User: The target is a plasmid stabilization protein from unclassified Opitutaceae. Its binding site spans helices and neighbouring strands, and the binder is a nanobody.

Target: MVAELDFKVGLTEEAIADLAGIVKFIARTSPDMASHVGARLLAVADSLAHLPHRGSPVKARKDMRKVFCWSYALYYRIRTAERLVEVLRIWDTRRNPDELILPRK

Starting binder: QVQLQESGGGLVQPGGSLRLSCIASGRISSNTIVGWFRQVPGKERTFVSGIFVRDDPPYYVNSVKGRFTISRDRAKNTVYLQMNSLKPEDTAVYYCAAYNLRWLQSYWGQGTQVTVSS

This is the structural model for those sequences.
Amino acid sequence: MVAELDFKVGLTEEAIADLAGIVKFIARTSPDMASHVGARLLAVADSLAHLPHRGSPVKARKDMRKVFCWSYALYYRIRTAERLVEVLRIWDTRRNPDELILPRK
Amino acid sequence: QVQLQESGGGLVQPGGSLRLSCIASGRISSNTIVGWFRQVPGKERTFVSGIFVRDDPPYYVNSVKGRFTISRDRAKNTVYLQMNSLKPEDTAVYYCAAYNLRWLQSYWGQGTQVTVSS
């Protein structure tokens, strides 16, 4: 079945660094859990190829949406004309939210 | 656009060793995870070991940690899996994989059979 309105999904350099940091942190105590969390985060990112408008709005950033995977939020932008979903940050929501820097509009 | 070719599988007795090789036929970007998966007939492929982006240390599932070592030869564009202290439970088809994180694209080799049996 051809997926309706498929978007191409990609991670920015900053999102890739976020993912690497998350996986590396978990791997210090549980390599199996690190692999599992990393794989799940990537699967959630890939799932944004379908119906990316389903994500929650980001307050004060109308150009962005977010979806959750456990305690992690994936912040992304939909570039409709290019049919591209751009994952901008992957953030552990248990961290201080003031540390999260989102790219400008 | 990246092609992967595995080699090094075979039949080995329990406790034995094998070294798998995976040669890539194209540039593997720094935004790429490279690693090994294995598949037992009738089950889904499962992760074994991988080298995450850039300078990250290798990752291993618990069942192989301490017995398997993944390494990379950048000059030869090759990834290795040294498998020591092999157990019958390690019997599977082993696949080399590359996963480009920028565009979430996966590339797979053809698989190489590893059989651990007396």
């Amino acid at each position: 079945m051809v997926a309706e309105l498929d978007f191409k999904v990609g991670l920015t350099e900053e999102a890739i660094a976020d993912l690497a940091g998350i996986v590396k942190f978990i791997a210090r105590t549980s390599p199996d859990m690190a692999s599992h969390v990393g794989a799940r985060l990537l699967a959630v990112a890939d799932s944004l190829a379908h119906l990316p408008h389903r994500g929650s709005p980001v307050k004060a950033r109308k150009d962005m949406r977010k979806v959750f995977c456990w305690s992690y939020a994936l912040y992304y932008r939909i570039r409709t004309a290019e049919r591209l979903v751009e994952v901008l940050r992957i953030w552990d929501t248990r961290r201080n939210p003031d540390e999260l820097i989102l790219p400008r509009k | 656009q990246v092609q992967l070719q595995e080699s090094g599988g075979g039949l080995v007795q329990p406790g034995g060793s094998l070294r798998l090789s995976c040669i890539a036929s194209g540039r593997i970007s720094s935004n790429t995870i490279v690693g090994w998966f294995r598949q037992v007939p009738g089950k889904e492929r499962t992760f074994v070991s991988g080298i995450f982006v850039r300078d990250d240390p290798p990752y291993y599932v618990n069942s192989v940690k301490g017995r398997f070592t993944i390494s990379r030869d950048r000059a030869k564009n090759t990834v290795y899996l040294q498998m020591n202290s092999l157990k019958p439970e390690d019997t599977a088809v082993y696949y080399c994989a590359a996963y480009n994180l920028r565009w979430l694209q996966s590339y797979w080799g053809q698989g190489t059979q590893v059989t651990v049996s007396s």

How should I read the results?

Advisor: Structures and binding outcomes alike are computer predictions, not measurements. Each variant is compared with the parent, the best design so far, and only improvements are carried forward. Substitutions are always in the binder, and numbering is sequential along each chain, not an antibody scheme.

User: Trp103 in CDR3 rests against target Lys8 and Leu84. What does W103D do to predicted binding?

Advisor: Decline, and a large one. Asp103 cannot be placed reliably. A carboxylate probably suits this partly nonpolar strand surface poorly.

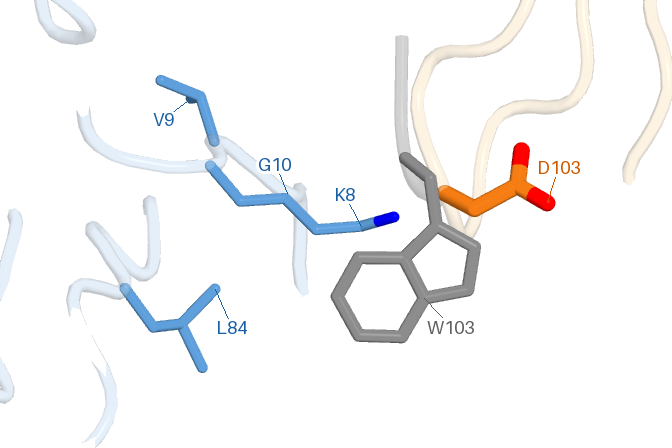
W103D laid onto the parent's pose, with the old side chain gray, the new one orange, and target Lys8, Val9, Gly10 and Leu84 blue. Here and below, any dashes link polar atoms that lie close in one sampled model; only those that persist from model to model count as bonds in the text.

User: Leu101 in CDR3 touches target Ile16, Leu19 and Leu42. Does L101A help, hurt or do nothing?

Advisor: It hurts predicted binding badly, leaving the pose uncertain. Alanine is probably too short to fill this hydrophobic patch.

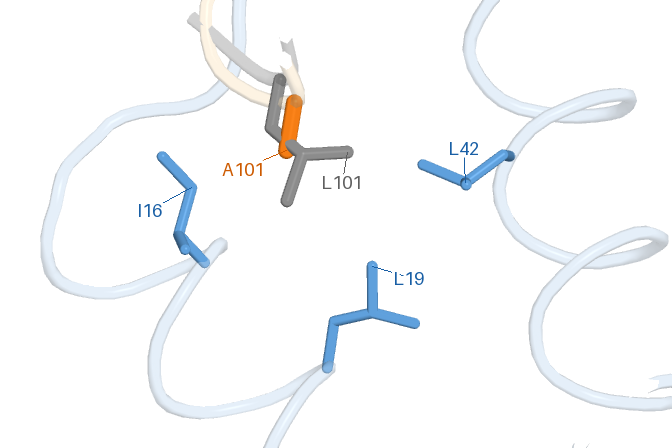
L101A beside target Ile16, Leu19 and Leu42.

User: What would you expect from L101Q, against those same residues?

Advisor: Expect much weaker binding, again without a dependable pose. Glutamine has the length, but burying its amide among hydrocarbon side chains is likely costly.

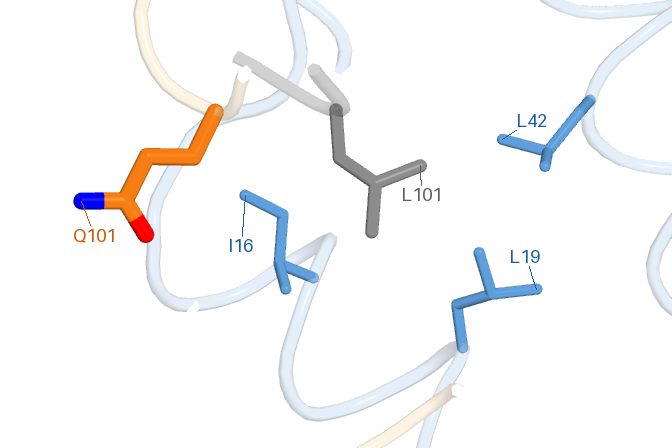
L101Q laid onto the parent's pose, with target Ile16, Leu19 and Leu42.

User: Arg54 in CDR2 forms a salt bridge with target Glu13. Is R54K affinity-enhancing, affinity-reducing or neutral?

Advisor: Neutral, as predicted. Lys54 makes no lasting contact, which suggests the bridge contributes little.

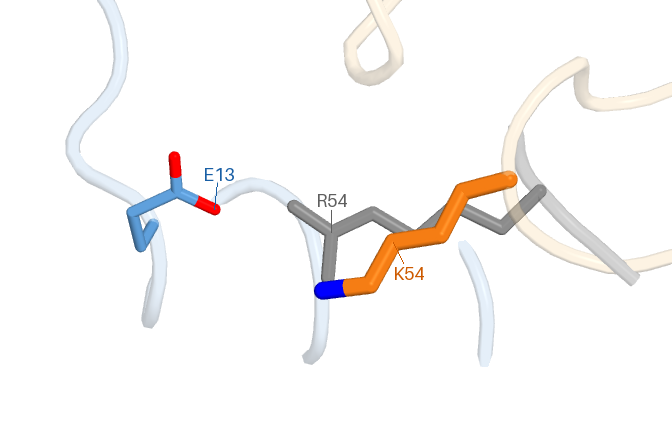
R54K beside target Glu13.

User: Ile33 in CDR1 grazes target Leu42. Is binding better or worse after I33L?

Advisor: Neither, it is predicted to be similar. Leu33 also just brushes Leu42, so the different branching probably matters little here.

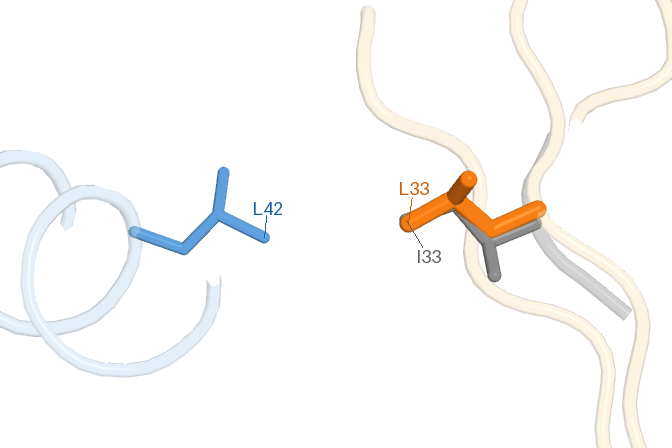
I33L beside target Leu42.

User: Leu104 in CDR3 nestles against target Val9, Leu11, Ala45 and Asp46. Does L104F improve on the parent?

Advisor: No, predicted binding declines, and the pose is uncertain. The ring may be too bulky for this space between strand and helix.

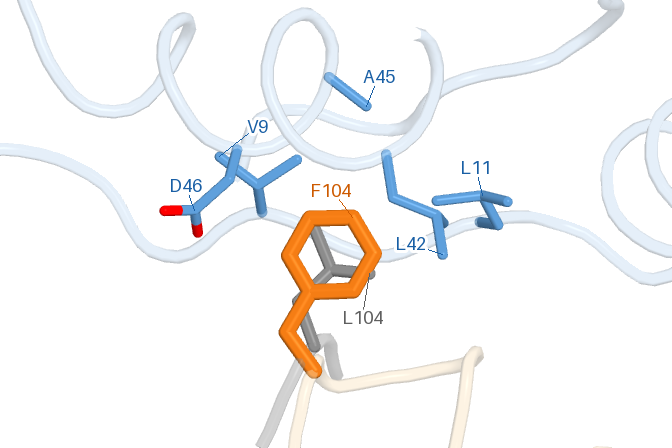
L104F among target Val9, Leu11, Leu42, Ala45 and Asp46.

User: Asn31 in CDR1 hydrogen-bonds to target Glu13 and touches Ile16. What is the binding consequence of N31S?

Advisor: Essentially none is predicted. Ser31 keeps the hydrogen bond but leaves Ile16, and binder Tyr59 loses target Ala27. Both lost contacts seem dispensable.

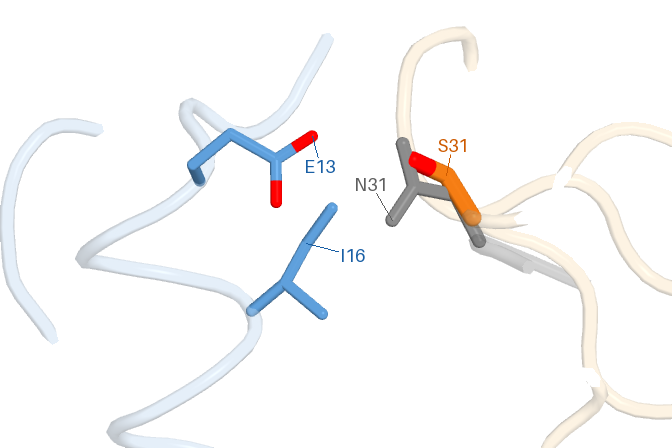
N31S beside target Glu13 and Ile16.

User: Gln105 in CDR3 only skims target Lys8. How do you rate Q105T?

Advisor: Neutral in the prediction. Thr105 has no persistent contact, and there was probably little to lose.

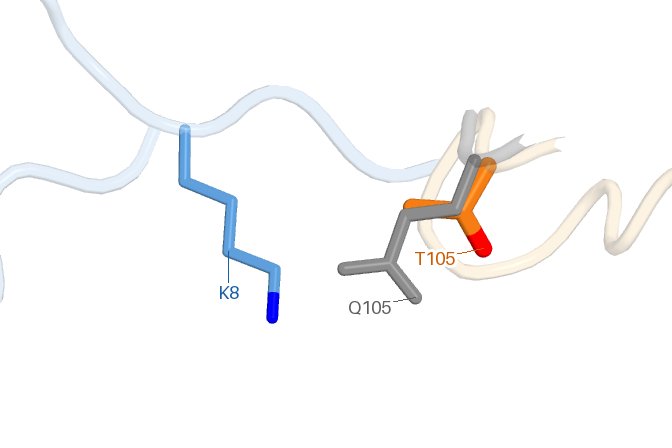
Q105T beside target Lys8.

User: Thr32 in CDR1 has no consistent contact with the target. What should I expect from T32S?

Advisor: Expect much stronger binding, so this variant becomes the parent. Ser32 makes no consistent contact either, and binder Asn31 loses its hydrogen bond to target Glu13. The contacts do not explain the gain.

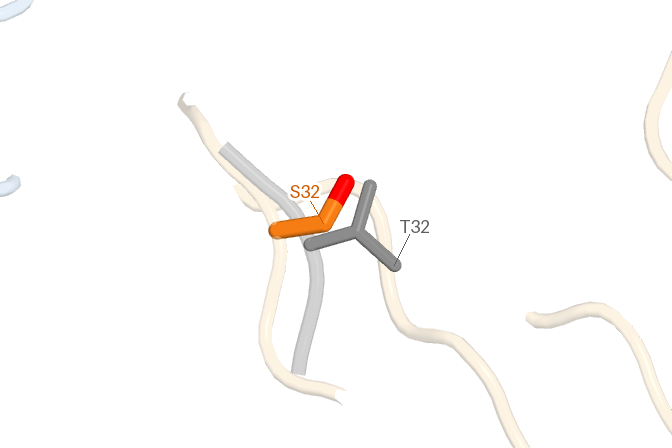
T32S, with no target residue close enough to draw.

User: Back at Leu104, against target Val9, Leu11, Ala45 and Asp46, how would you classify L104I?

Advisor: Strongly affinity-reducing, by prediction. Ile104 touches the same residues, so the contacts alone give no reason. Branching nearer the backbone may spoil the fit.

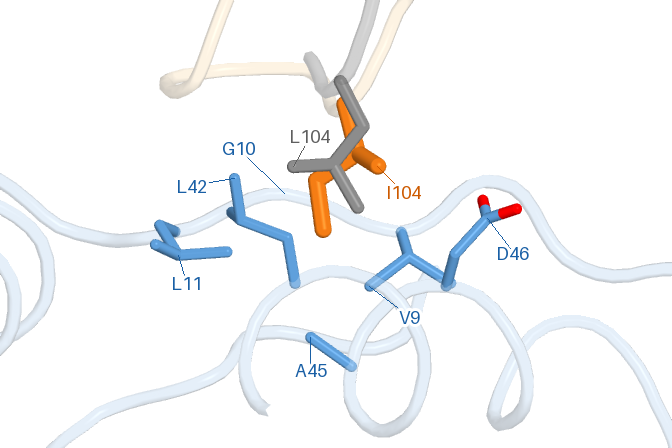
L104I among target Val9, Gly10, Leu11, Leu42, Ala45 and Asp46.

User: With Leu101 lying on target Ile16, Leu19 and Leu42, would L101V bind better or worse?

Advisor: Worse, the prediction says. Val101 keeps only Ile16, and binder Arg102 loses the parent's salt bridge to target Glu86. Valine probably cannot reach across the patch.

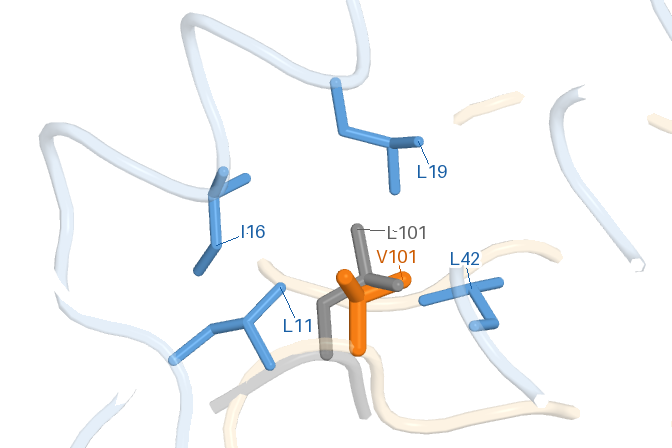
L101V beside target Leu11, Ile16, Leu19 and Leu42.

User: Does L101I, on that same patch, improve binding over the parent?

Advisor: No, computed binding declines. Ile101 also keeps only Ile16, and the same Arg102 bridge goes, although binder Asn31 regains its bond to target Glu13. Isoleucine matches leucine in size, so shape seems decisive.

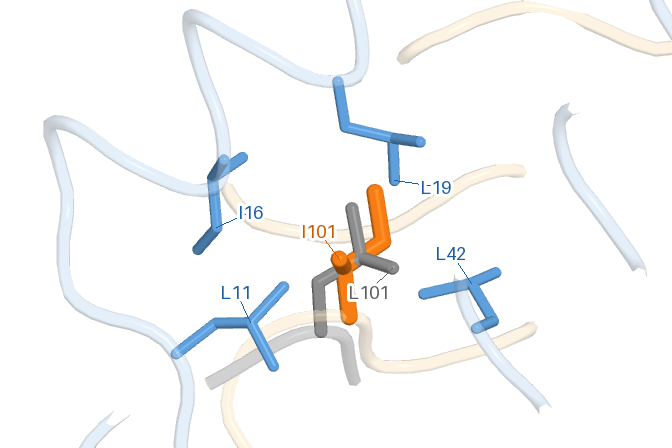
L101I beside target Leu11, Ile16, Leu19 and Leu42.

User: Pro57 in CDR2 leans on target Lys24. What is the predicted effect of P57F?

Advisor: Improvement. It joins T32S in the parent. Phe57 still contacts Lys24, which binder Phe52 now reaches too, and binder Asn31 recovers its bond to target Glu13. Binder Tyr59 loses target Ala27, and binder Arg102 its bridge to target Glu86. The gain may come from aromatic rings covering the lysine's hydrocarbon stem.

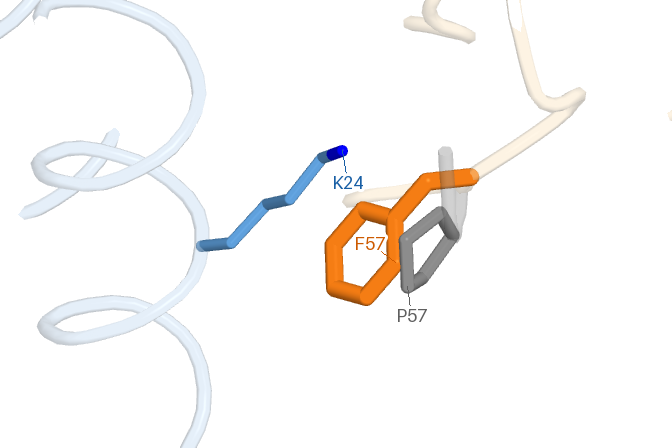
P57F beside target Lys24.

User: Tyr59 in CDR2 now sits against target Val23 and Ser35. Is Y59R helpful, harmful or neutral?

Advisor: Very harmful to predicted binding. Arg59 retains only Ser35, and binder Phe52 loses target Val23 and Lys24. The tyrosine ring probably both covers Val23 and supports neighbouring packing.

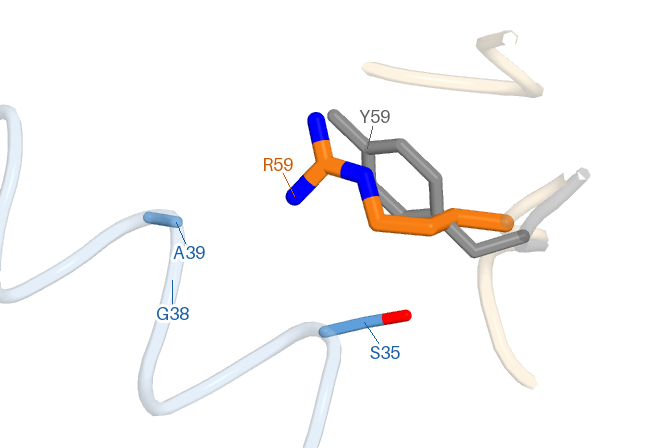
Y59R with the parent laid onto the new pose, beside target Ser35, Gly38 and Ala39.

User: What would you expect if Y59D replaced that same tyrosine?

Advisor: Expect far weaker binding. Asp59 hydrogen-bonds to target Ser35, and binder Lys65 and Arg102 gain salt bridges to target Asp32 and Glu86, respectively. However, binder Phe47 loses Ser35, and binder Phe52 again loses Val23 and Lys24. The polar gains apparently cannot replace aromatic packing.

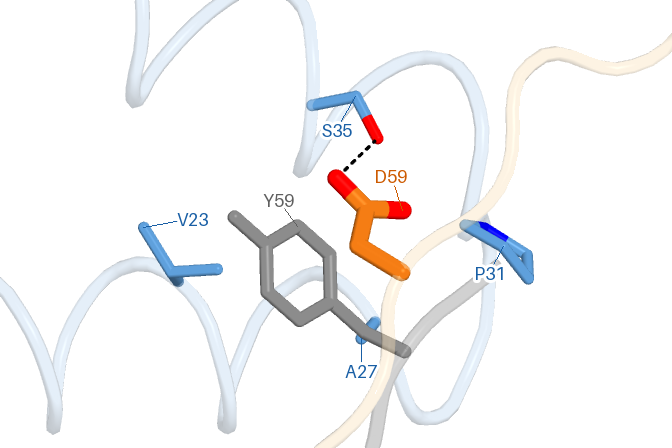
Y59D beside target Val23, Ala27, Pro31 and Ser35.

User: Trp103 now covers target Lys8, Gly10 and Leu84. How would you classify W103I?

Advisor: Neutral for predicted affinity, so tryptophan stays. Ile103 only brushes target Val9 and Gly10. The backbone pairing with target Leu11 shifts from binder Arg102 to Leu101, while Arg102 gains contact with target Thr12 and a salt bridge to Glu13. Binder Asn31 loses its bond to Glu13, and binder Phe52 leaves target Lys24. The loop seems able to adjust to a smaller nonpolar residue, though not to aspartate.

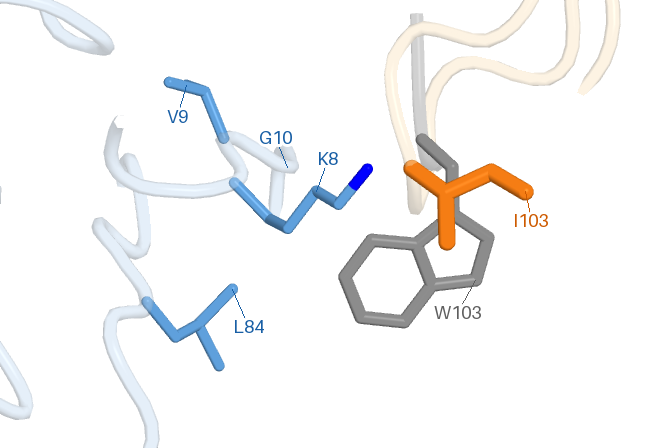
W103I beside target Lys8, Val9, Gly10 and Leu84.

User: Phe52 in CDR2 lies along target Ala20, Val23 and Lys24. Is binding better or worse with F52V?

Advisor: Much worse, as modelled. Val52 holds no stable contact, probably because it is too short to reach the helix.

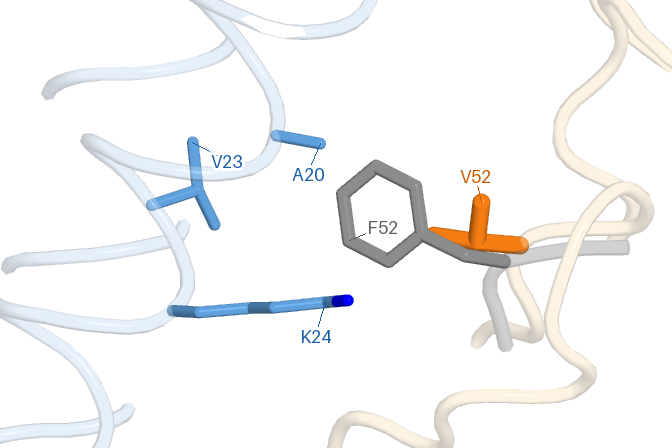
F52V beside target Ala20, Val23 and Lys24.

User: Leu104 still meets target Val9, Leu11, Ala45 and Asp46. Does L104F improve binding in the current parent?

Advisor: No, predicted binding falls steeply. Phe104 keeps those neighbours and adds target Leu42, while binder Trp103 gains target Val9. More contact need not mean a better fit, and the ring may crowd the site.

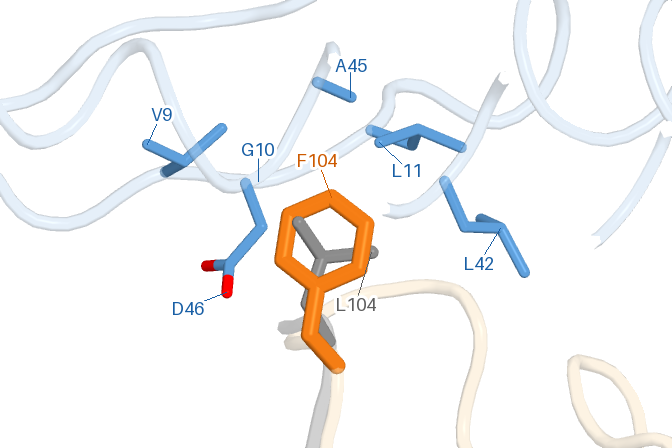
L104F among target Val9, Gly10, Leu11, Leu42, Ala45 and Asp46.

User: Asn31 bonds to target Glu13 and touches Ile16 in this parent. Briefly, what does N31P do?

Advisor: It brings a large predicted decline. Pro31 has no lasting contact, and binder Trp103 loses target Gly10. Since other variants shed the Glu13 bond harmlessly, proline's rigid backbone may be distorting CDR1.

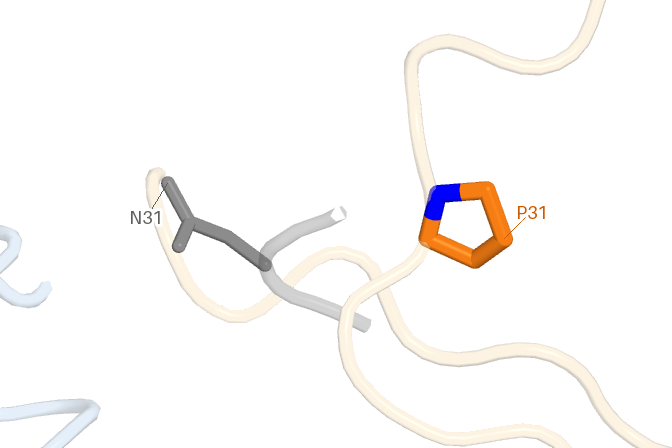
N31P with the parent laid onto the new pose and no target residue near enough to draw.

User: Which design comes out best, and what does this target want?

Advisor: The best is T32S+P57F, with a confidently modelled interface and far better predicted binding than the start.

Its sequence: QVQLQESGGGLVQPGGSLRLSCIASGRISSNSIVGWFRQVPGKERTFVSGIFVRDDFPYYVNSVKGRFTISRDRAKNTVYLQMNSLKPEDTAVYYCAAYNLRWLQSYWGQGTQVTVSS

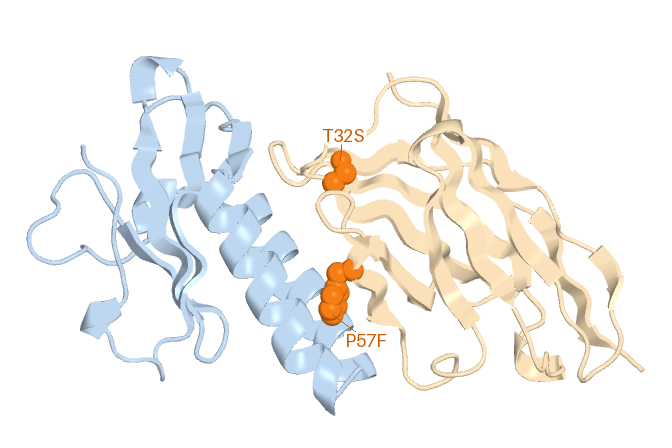
The final complex, with the target pale blue, the binder pale orange and the T32S+P57F side chains as orange spheres.

The predictions favor leucine at binder positions 101 and 104, the first on target Ile16, Leu19 and Leu42, the second on target Val9, Leu11, Ala45 and Asp46. Between them, binder Arg102 pairs its backbone with target Leu11, and position 103 accepts tryptophan or isoleucine. In CDR2 they favor aromatic Phe52, Phe57 and Tyr59 around target Ala20, Val23 and Lys24. They also favor serine at binder position 32, for reasons the contacts leave open, and tolerate conservative substitutions at 31, 33, 54 and 105.

In the binder, they argue against shortening Leu101 or making it polar, enlarging Leu104, changing either leucine's branching, or shrinking Phe52. They also disfavor charge at 59, aspartate at 103 and proline at 31. Well-shaped nonpolar packing appears to count for more here than extra salt bridges.